# Fitting an antibody Fv to a MoaD/ThiS family protein

A surface that combines aromatic rings, prolines and an acidic loop poses a double problem: a partner must cover the nonpolar parts without stranding the polar groups away from water. Such was the site on this MoaD/ThiS family protein from an Armatimonadota bacterium. All structures were computed, and every verdict on binding came from a predicted assessment of the interface, with nothing measured.

Target sequence: MDAMKVEVRLFGSLREYLPQDARGHRAFVELDDGSTVHSLLQRLGVPNISYVVTVNDEAVDALHQLQDGDVVSVFPPIAGG

Starting Fv: VH: QVQLVQSGAEVKKPGSSVKVSCKASGGTINNFPISWVRQAPGQGLEWMGWILKVFDATNYAQKFQGRVIITADESSNTAYMELNSLKSEDTAVYYCAKNKPIEFGGEKIIGFIAMDIWGQGTMVTVSS VL: DIVLTQTPLSLPVSLGDQASISCRSSQSLLNSNGNNYLHWYLQKPGQSPKLLIYKASNRESGVPDRFSGSGSGTDFTLKISRVEAEDLGVYFCSQGIRISSITFGAGTKLELK

Co-folded model of the target and the binder:
């Protein structure tokens, strides 16, 4: 079973889903090869709702396949006005 | 509807610091990214970084990492850019700008695509 | 950093001319969502930049339809179908494919012959 490690950054109210070893709004998470953004968020227990996700600062969708060393940032929705 | 009004021109000596303010009206600075962009006389535009205060998230351009500090104060609805260890090549007009929002699924989410509202600019002159 | 190369750097025109400005990117600006994160600004003398076109081809509100943007990936073009006096100034392209790094082209000065 191959494994990879990603850095995850959760912002705002999403911080409660970070592992206990998190520093600020970031932590490292080990995943199986072939894992997606969706897989990562399920592992962390993040609710399945509309968020903006970036991988290495570029916007992606939930099906985006992660690679070892990726930096994943998750931003919750903000109410307009 | 959103307007950004910046602090006045400053003259500084080399080695000192400058802090430029950017006050928002018609919107809450907490809820949209504010970028800082500078323009040396007769030159092009250079992005320095952004802040999104609602999440305490910042990004700095690599060139300015370690010299620039971008902050925001929700209670005064004002963003700030501080540039340290000034040199003569830091002489420029400094702009703040709001990024355009992106919408997913009917919810407004942070936009980093374009700067749709700009402040009037603040001239900072660094001379001995 | 992603480098944007604008051509020409100076574009002399007569009023009523068609004008065309090129912006080439050192890396693709096309996201997997189908959007090109390339934008165009106009800066008139003594003024702040003003957004004209965002995401390659979308006109910002209040921008006349004589302005159009096109291109994808690494090659982008801004066209003005009939230049008016109010269009004179410096045009900048800008990219933001990654939220951590925004860059600008060097600018194209649109000026009277």

Numbering runs sequentially along each chain. Antibody residues are marked VH or VL, and unmarked residues belong to the target. Each step was made on, and compared with, the working design, meaning the best one so far.

## Step 1: VH Ile109→Tyr

In CDR-H3, VH Ile109 rested against Val52. Tyrosine there was predicted to improve binding and entered the working design. It kept Val52, reached Ser50, Tyr51 and Pro77, and hydrogen-bonded to Ser50. A broad ring with a polar tip probably suited this partly nonpolar patch.

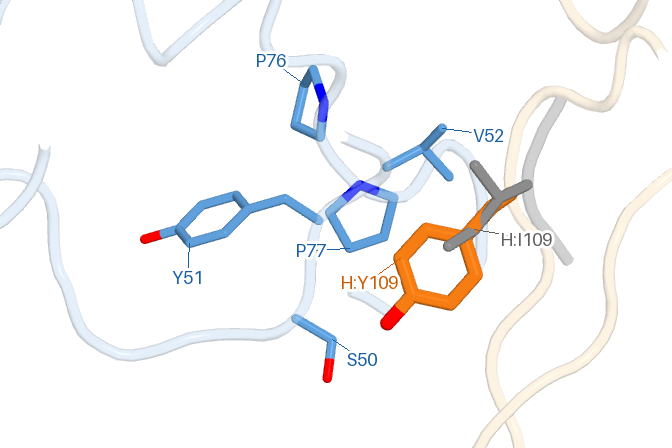
VH Ile109→Tyr beside Ser50, Tyr51, Val52 and Pro77, with the old side chain gray, the new one orange and target residues blue. In every panel, a dashed line is a polar contact in that particular model; the discussion ignores those that don't recur across predictions.

## Step 2: VH Ile110→Thr

The next residue, VH Ile110, packed against Ile78. With threonine, the modelled interaction got much weaker. Ile78 was still touched, so the contacts left the drop unexplained, though a hydroxyl may have been costly in nonpolar surroundings.

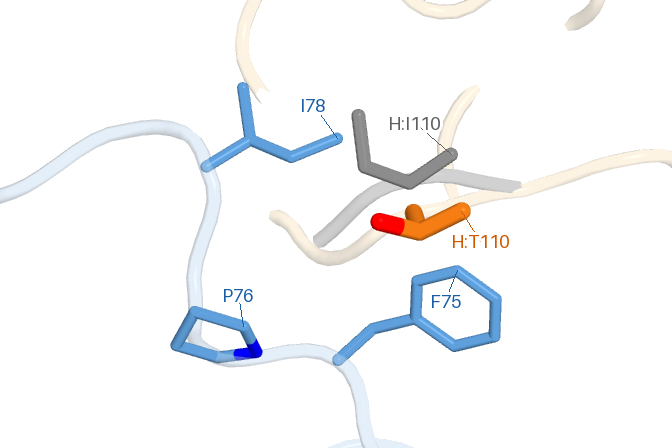
VH Ile110→Thr near Phe75, Pro76 and Ile78.

## Step 3: VH Phe104→Met

VH Phe104, also in CDR-H3, only grazed Ser50. Methionine was predicted to be harmless, without gain, and was not kept. It found no steady contact, suggesting that the ring had contributed little.

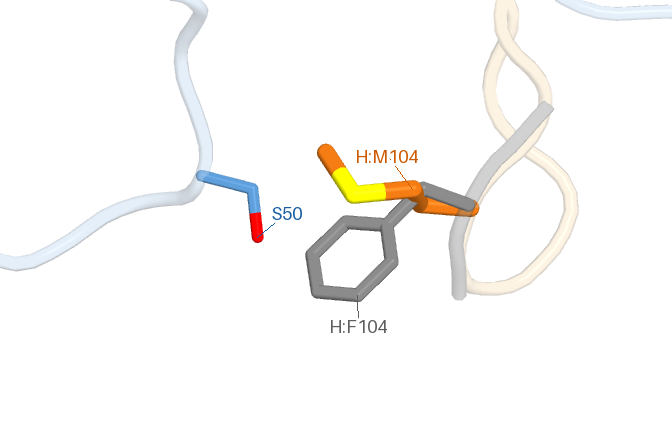
VH Phe104→Met near Ser50.

## Step 4: VL Arg98→His

VL Arg98 in CDR-L3 lay against Asp57 and formed a salt bridge with Glu58. This swap was predicted to impair binding severely. Histidine touched both acids but made no bridge. Being shorter and mostly neutral, it presumably complemented the acidic loop poorly.

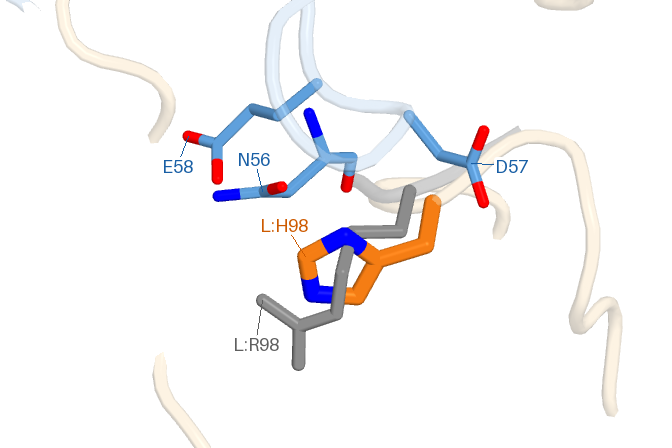
VL Arg98→His beside Asn56, Asp57 and Glu58.

## Step 5: VH Ala57→Leu/VH Ile110→Ala

VH Ala57 in CDR-H2 just reached Phe11, while VH Ile110 sat on Ile78. Together the swaps were predicted to be helpful, and both were carried forward. Leucine packed against Phe11 and Phe75, plausibly burying more aromatic surface, whereas alanine only brushed Ile78. Neither could be credited alone, but bulk at VH 110 was evidently dispensable here.

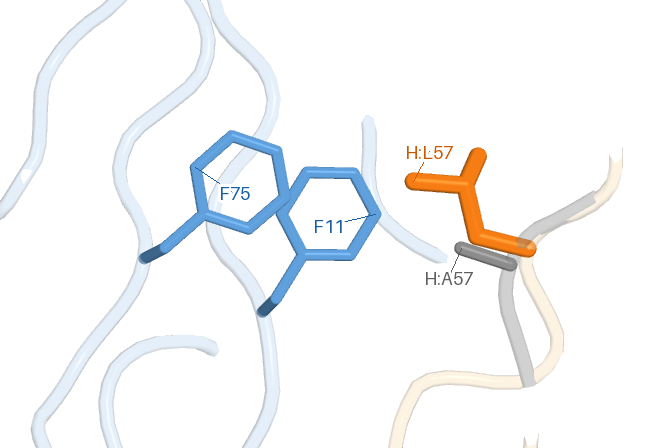
VH Ala57→Leu beside Phe11 and Phe75.

## Step 6: VH Phe112→Ile/VL Ile97→Pro

VH Phe112 in CDR-H3 contacted Phe75, and VL Ile97 in CDR-L3 contacted Glu58. The pair was predicted to be very harmful. The complex could no longer be placed with confidence, so any reason was conjecture: lost aromatic packing, a loop distorted by proline, or both.

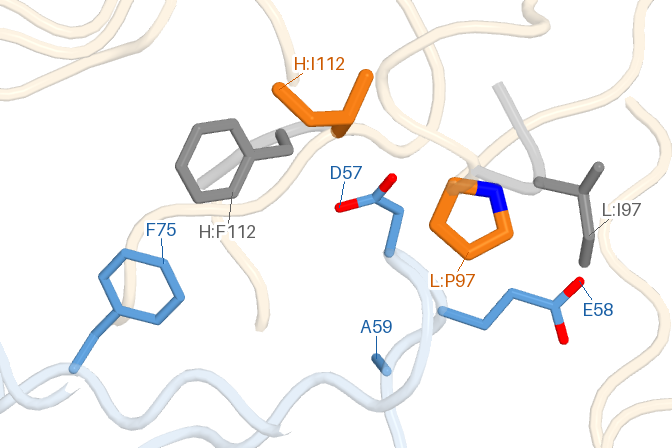
VH Phe112→Ile/VL Ile97→Pro with Asp57, Glu58, Ala59 and Phe75.

## Step 7: VH Leu57→Phe/VL Ile99→Pro

VH Leu57 covered Phe11 and Phe75, while VL Ile99 in CDR-L3 packed on Asp57 and shared a backbone hydrogen bond with it. Modelled binding weakened sharply, and no reliable arrangement emerged. Proline lacks an amide hydrogen and may have broken the backbone pairing, although crowding by phenylalanine was also possible.

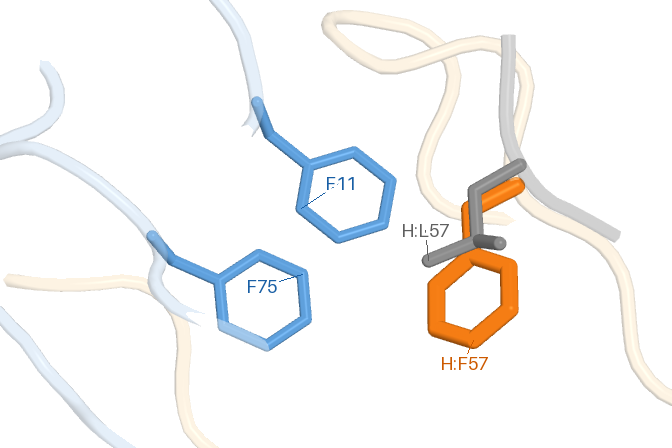
VH Leu57→Phe beside Phe11 and Phe75.

## Step 8: VL Arg98→Lys/VL Ile99→Phe

These neighbours supplied the Glu58 salt bridge and the backbone bond to Asp57, respectively. Replacing both left predicted binding about level, and the working design stood. Lysine touched only Asp57, while phenylalanine kept the backbone bond and added Thr54. Elsewhere, VH Phe104 lost contact with Ser50. Either retaining a positive charge sufficed, or the new packing offset the missing bridge.

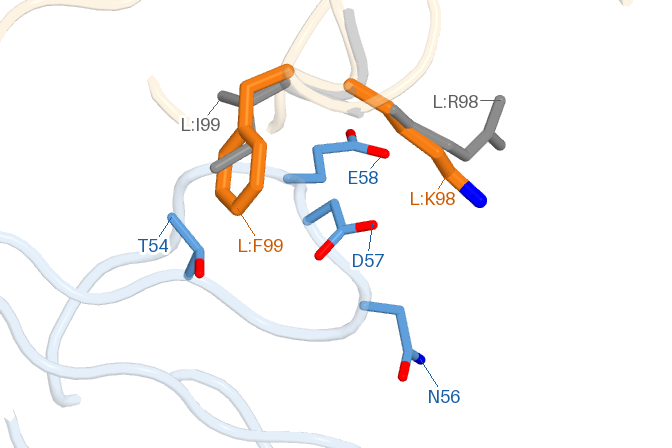
VL Arg98→Lys/VL Ile99→Phe with Thr54, Asn56, Asp57 and Glu58.

## Step 9: VH Phe32→Tyr

VH Phe32 in CDR-H1 had no persistent contact with the target. Adding a hydroxyl was predicted to be harmless, and the swap was left behind. Tyrosine made no lasting contact either, which probably explained the indifference.

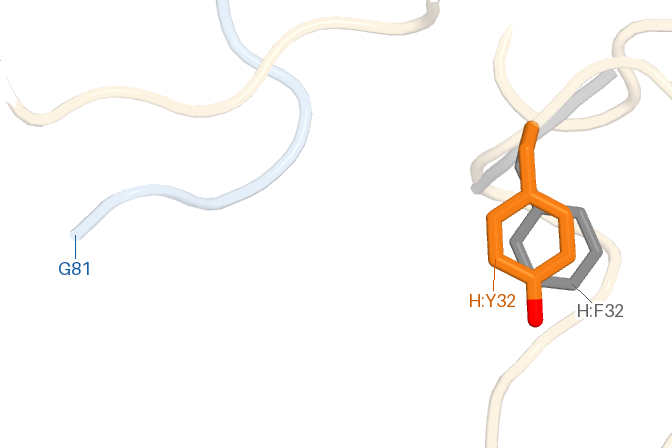
VH Phe32→Tyr with Gly81.

## Step 10: VH Phe104→Leu

In the current working design, VH Phe104 leaned on Ser50. With leucine the modelled interaction hardly changed, so phenylalanine stayed. Leucine made the same contact and, like methionine, suggested that no ring was needed.

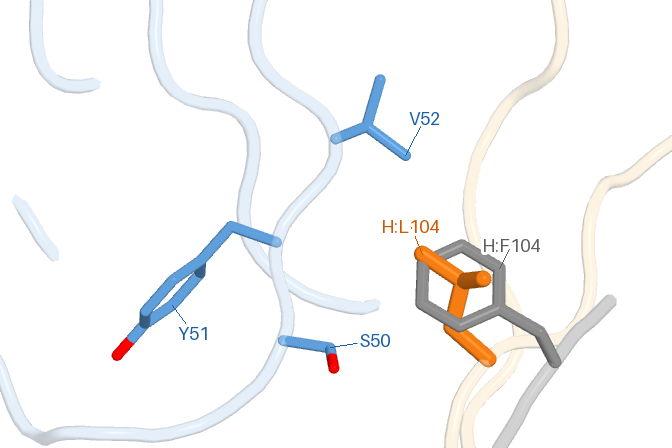
VH Phe104→Leu near Ser50, Tyr51 and Val52.

## Step 11: VH Thr28→Lys

VH Thr28 in CDR-H1 skimmed the terminal Gly81. Lysine was predicted neither to improve nor to impair binding and was not adopted. It had no steady partner, as might be expected at the fringe of the interface.

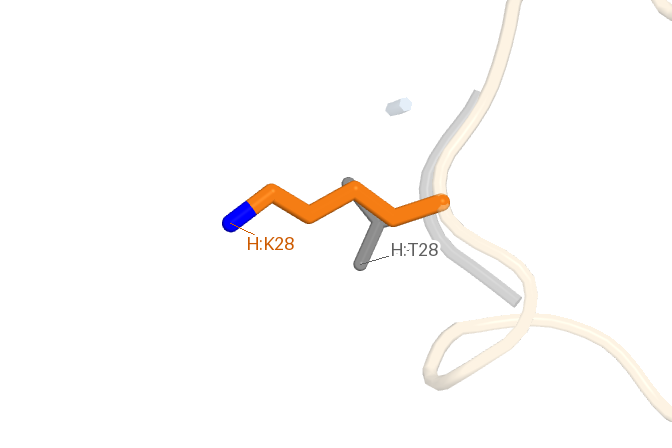
VH Thr28→Lys, with no target residue close enough to draw.

## Step 12: VH Tyr109→Ser/VL Tyr37→Leu

VH Tyr109 bonded to the Ser50 backbone and spread across Tyr51, Val52, Pro76 and Pro77, whereas VL Tyr37 in CDR-L1 scarcely met Ala59. The combination was predicted to impair binding. Neither replacement held the target. VL Asn31 also lost its hydrogen bond to the Ala59 backbone, and VL Arg98 its salt bridge. Given step 1, removing the VH ring was the likelier cause, though it was not isolated.

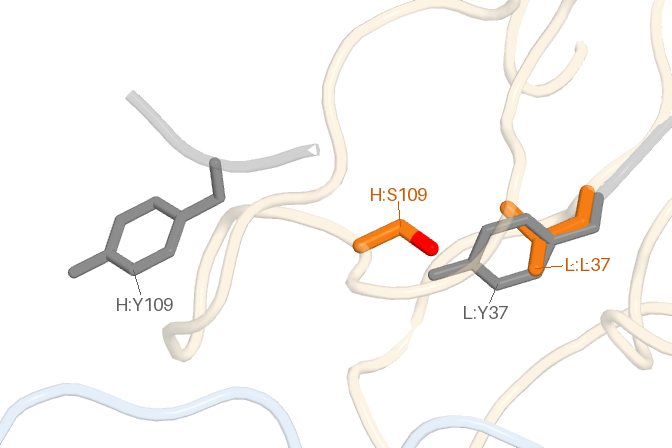
VH Tyr109→Ser/VL Tyr37→Leu, with the old binder laid onto the new pose and no target residue close enough to draw.

## Step 13: VL Ile99→Leu

VL Ile99 met Asp57 through packing and a backbone bond. Its isomer leucine made the modelled interaction weaker. Both contacts survived, so they offered no explanation. Nor was β-branching clearly required, since phenylalanine had been tolerated in step 8.

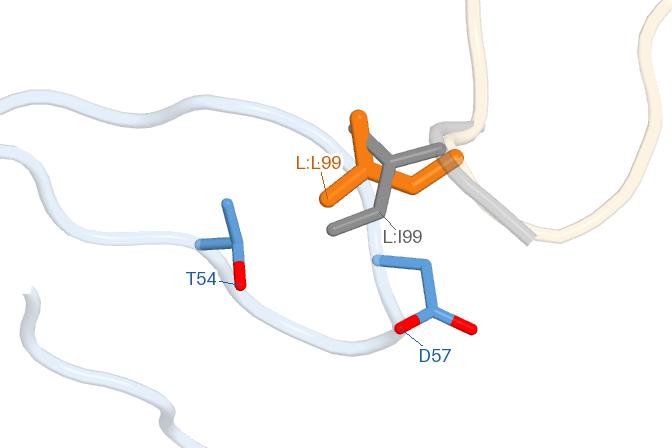
VL Ile99→Leu beside Thr54 and Asp57.

## Step 14: VH Pro33→Thr/VH Phe104→Lys

VH Pro33 in CDR-H1 had no stable target contact, and VH Phe104 rested on Ser50. The modelled interaction got stronger, and both swaps joined the working design. Threonine remained out of contact, but lysine packed against Tyr51 and hydrogen-bonded to its backbone. VH Ile102 also gained Val52, and VH Tyr109 gained Phe75. Lysine may have supplied a donor that the nonpolar residues lacked, though removing proline could also have let the loops settle.

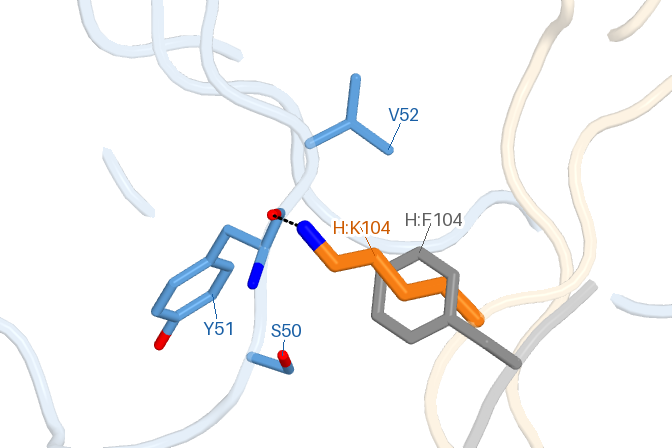
VH Phe104→Lys beside Ser50, Tyr51 and Val52.

## Step 15: VH Phe55→Met/VH Leu57→Asp

In CDR-H2, VH Phe55 covered Phe11, Gly12, Phe75 and Pro76, with VH Leu57 sharing the two rings. These swaps were predicted to be harmful. Methionine retained only Phe11 and Pro76, while aspartate touched Phe11 and formed a salt bridge with Arg9. The ion pair apparently could not repay the lost packing, particularly on Phe75.

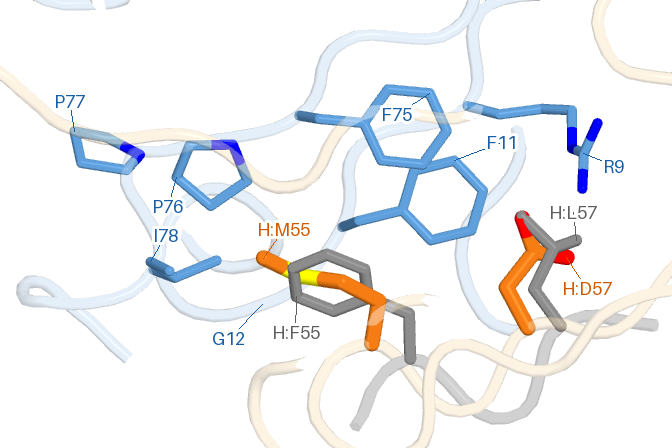
VH Phe55→Met/VH Leu57→Asp with Arg9, Phe11, Gly12, Phe75 and Pro76.

## Step 16: VL Ile97→Val/VL Ser100→Asp

VL Ile97 touched Glu58, and VL Ser100, further along CDR-L3, hydrogen-bonded to Asp57. Predicted binding declined. Valine kept its contact, but aspartate replaced the hydrogen bond with a like charge beside Asp57. VL Arg98 moved its salt bridge from Glu58 to Asp57 and bonded to the Asn56 backbone. Repulsion was a reasonable suspect, though valine's share was unknown.

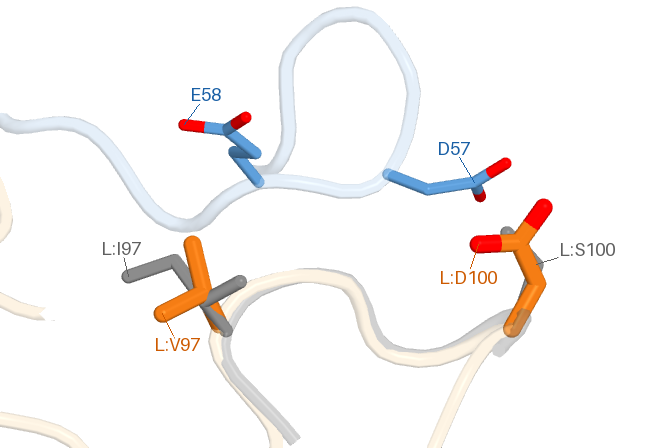
VL Ile97→Val/VL Ser100→Asp beside Asp57 and Glu58.

## Step 17: VL Asn33→Gln/VL Ser100→Thr

VL Asn33 in CDR-L1 made slight contact with Ala59, while VL Ser100 bonded to Asp57. The pair was predicted to be harmless but no advance, and was not retained. Threonine preserved the bond, and glutamine reached Val60, hydrogen-bonding to its backbone. VL Arg98 meanwhile let go of Glu58, so gain and loss may have cancelled.

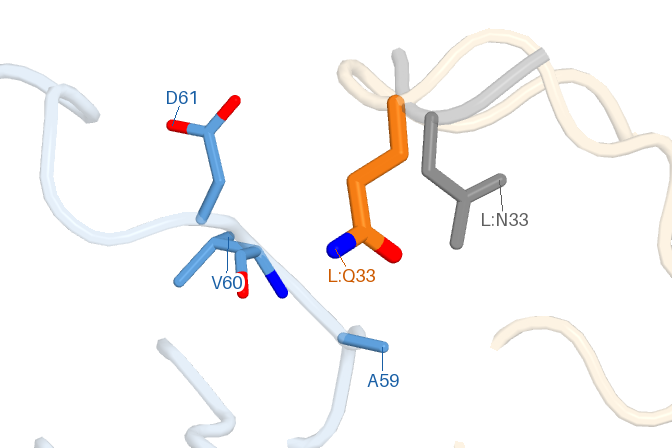
VL Asn33→Gln near Ala59, Val60 and Asp61.

## The final design

The best design was that of step 14, carrying VH Pro33→Thr/Ala57→Leu/Phe104→Lys/Ile109→Tyr/Ile110→Ala with VL unchanged. Its interface was modelled confidently, and its predicted binding was far stronger than at the start.

Final Fv: VH: QVQLVQSGAEVKKPGSSVKVSCKASGGTINNFTISWVRQAPGQGLEWMGWILKVFDLTNYAQKFQGRVIITADESSNTAYMELNSLKSEDTAVYYCAKNKPIEKGGEKYAGFIAMDIWGQGTMVTVSS VL: DIVLTQTPLSLPVSLGDQASISCRSSQSLLNSNGNNYLHWYLQKPGQSPKLLIYKASNRESGVPDRFSGSGSGTDFTLKISRVEAEDLGVYFCSQGIRISSITFGAGTKLELK

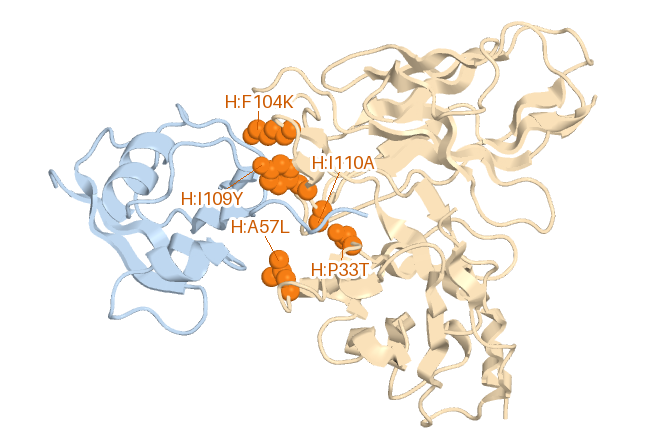
The final complex, with the target pale blue, the binder pale orange and side chains that differ from the start as orange spheres.

## What this target wants

The predictions favored nonpolar cover for Phe11 and Phe75, provided by VH Phe55, VH Leu57 and VH Phe112. The clearest single gain was tyrosine at VH 109, spanning Tyr51, Val52 and the prolines while bonding to Ser50. They also favored lysine at VH 104 and alanine at VH 110, each only as part of a pair. A backbone bond from VH Lys108 held Ile78.

At the acidic loop, they favored a long, positive side chain at VL 98, although the Glu58 bridge itself was not always needed. Asp57 was best met by backbone pairing at VL 99 and a small hydroxyl at VL 100.

The single swaps to avoid were threonine at VH 110, histidine at VL 98 and leucine at VL 99. Paired swaps further cautioned against proline in CDR-L3, an acid facing Asp57, and trading aromatic cover for a salt bridge.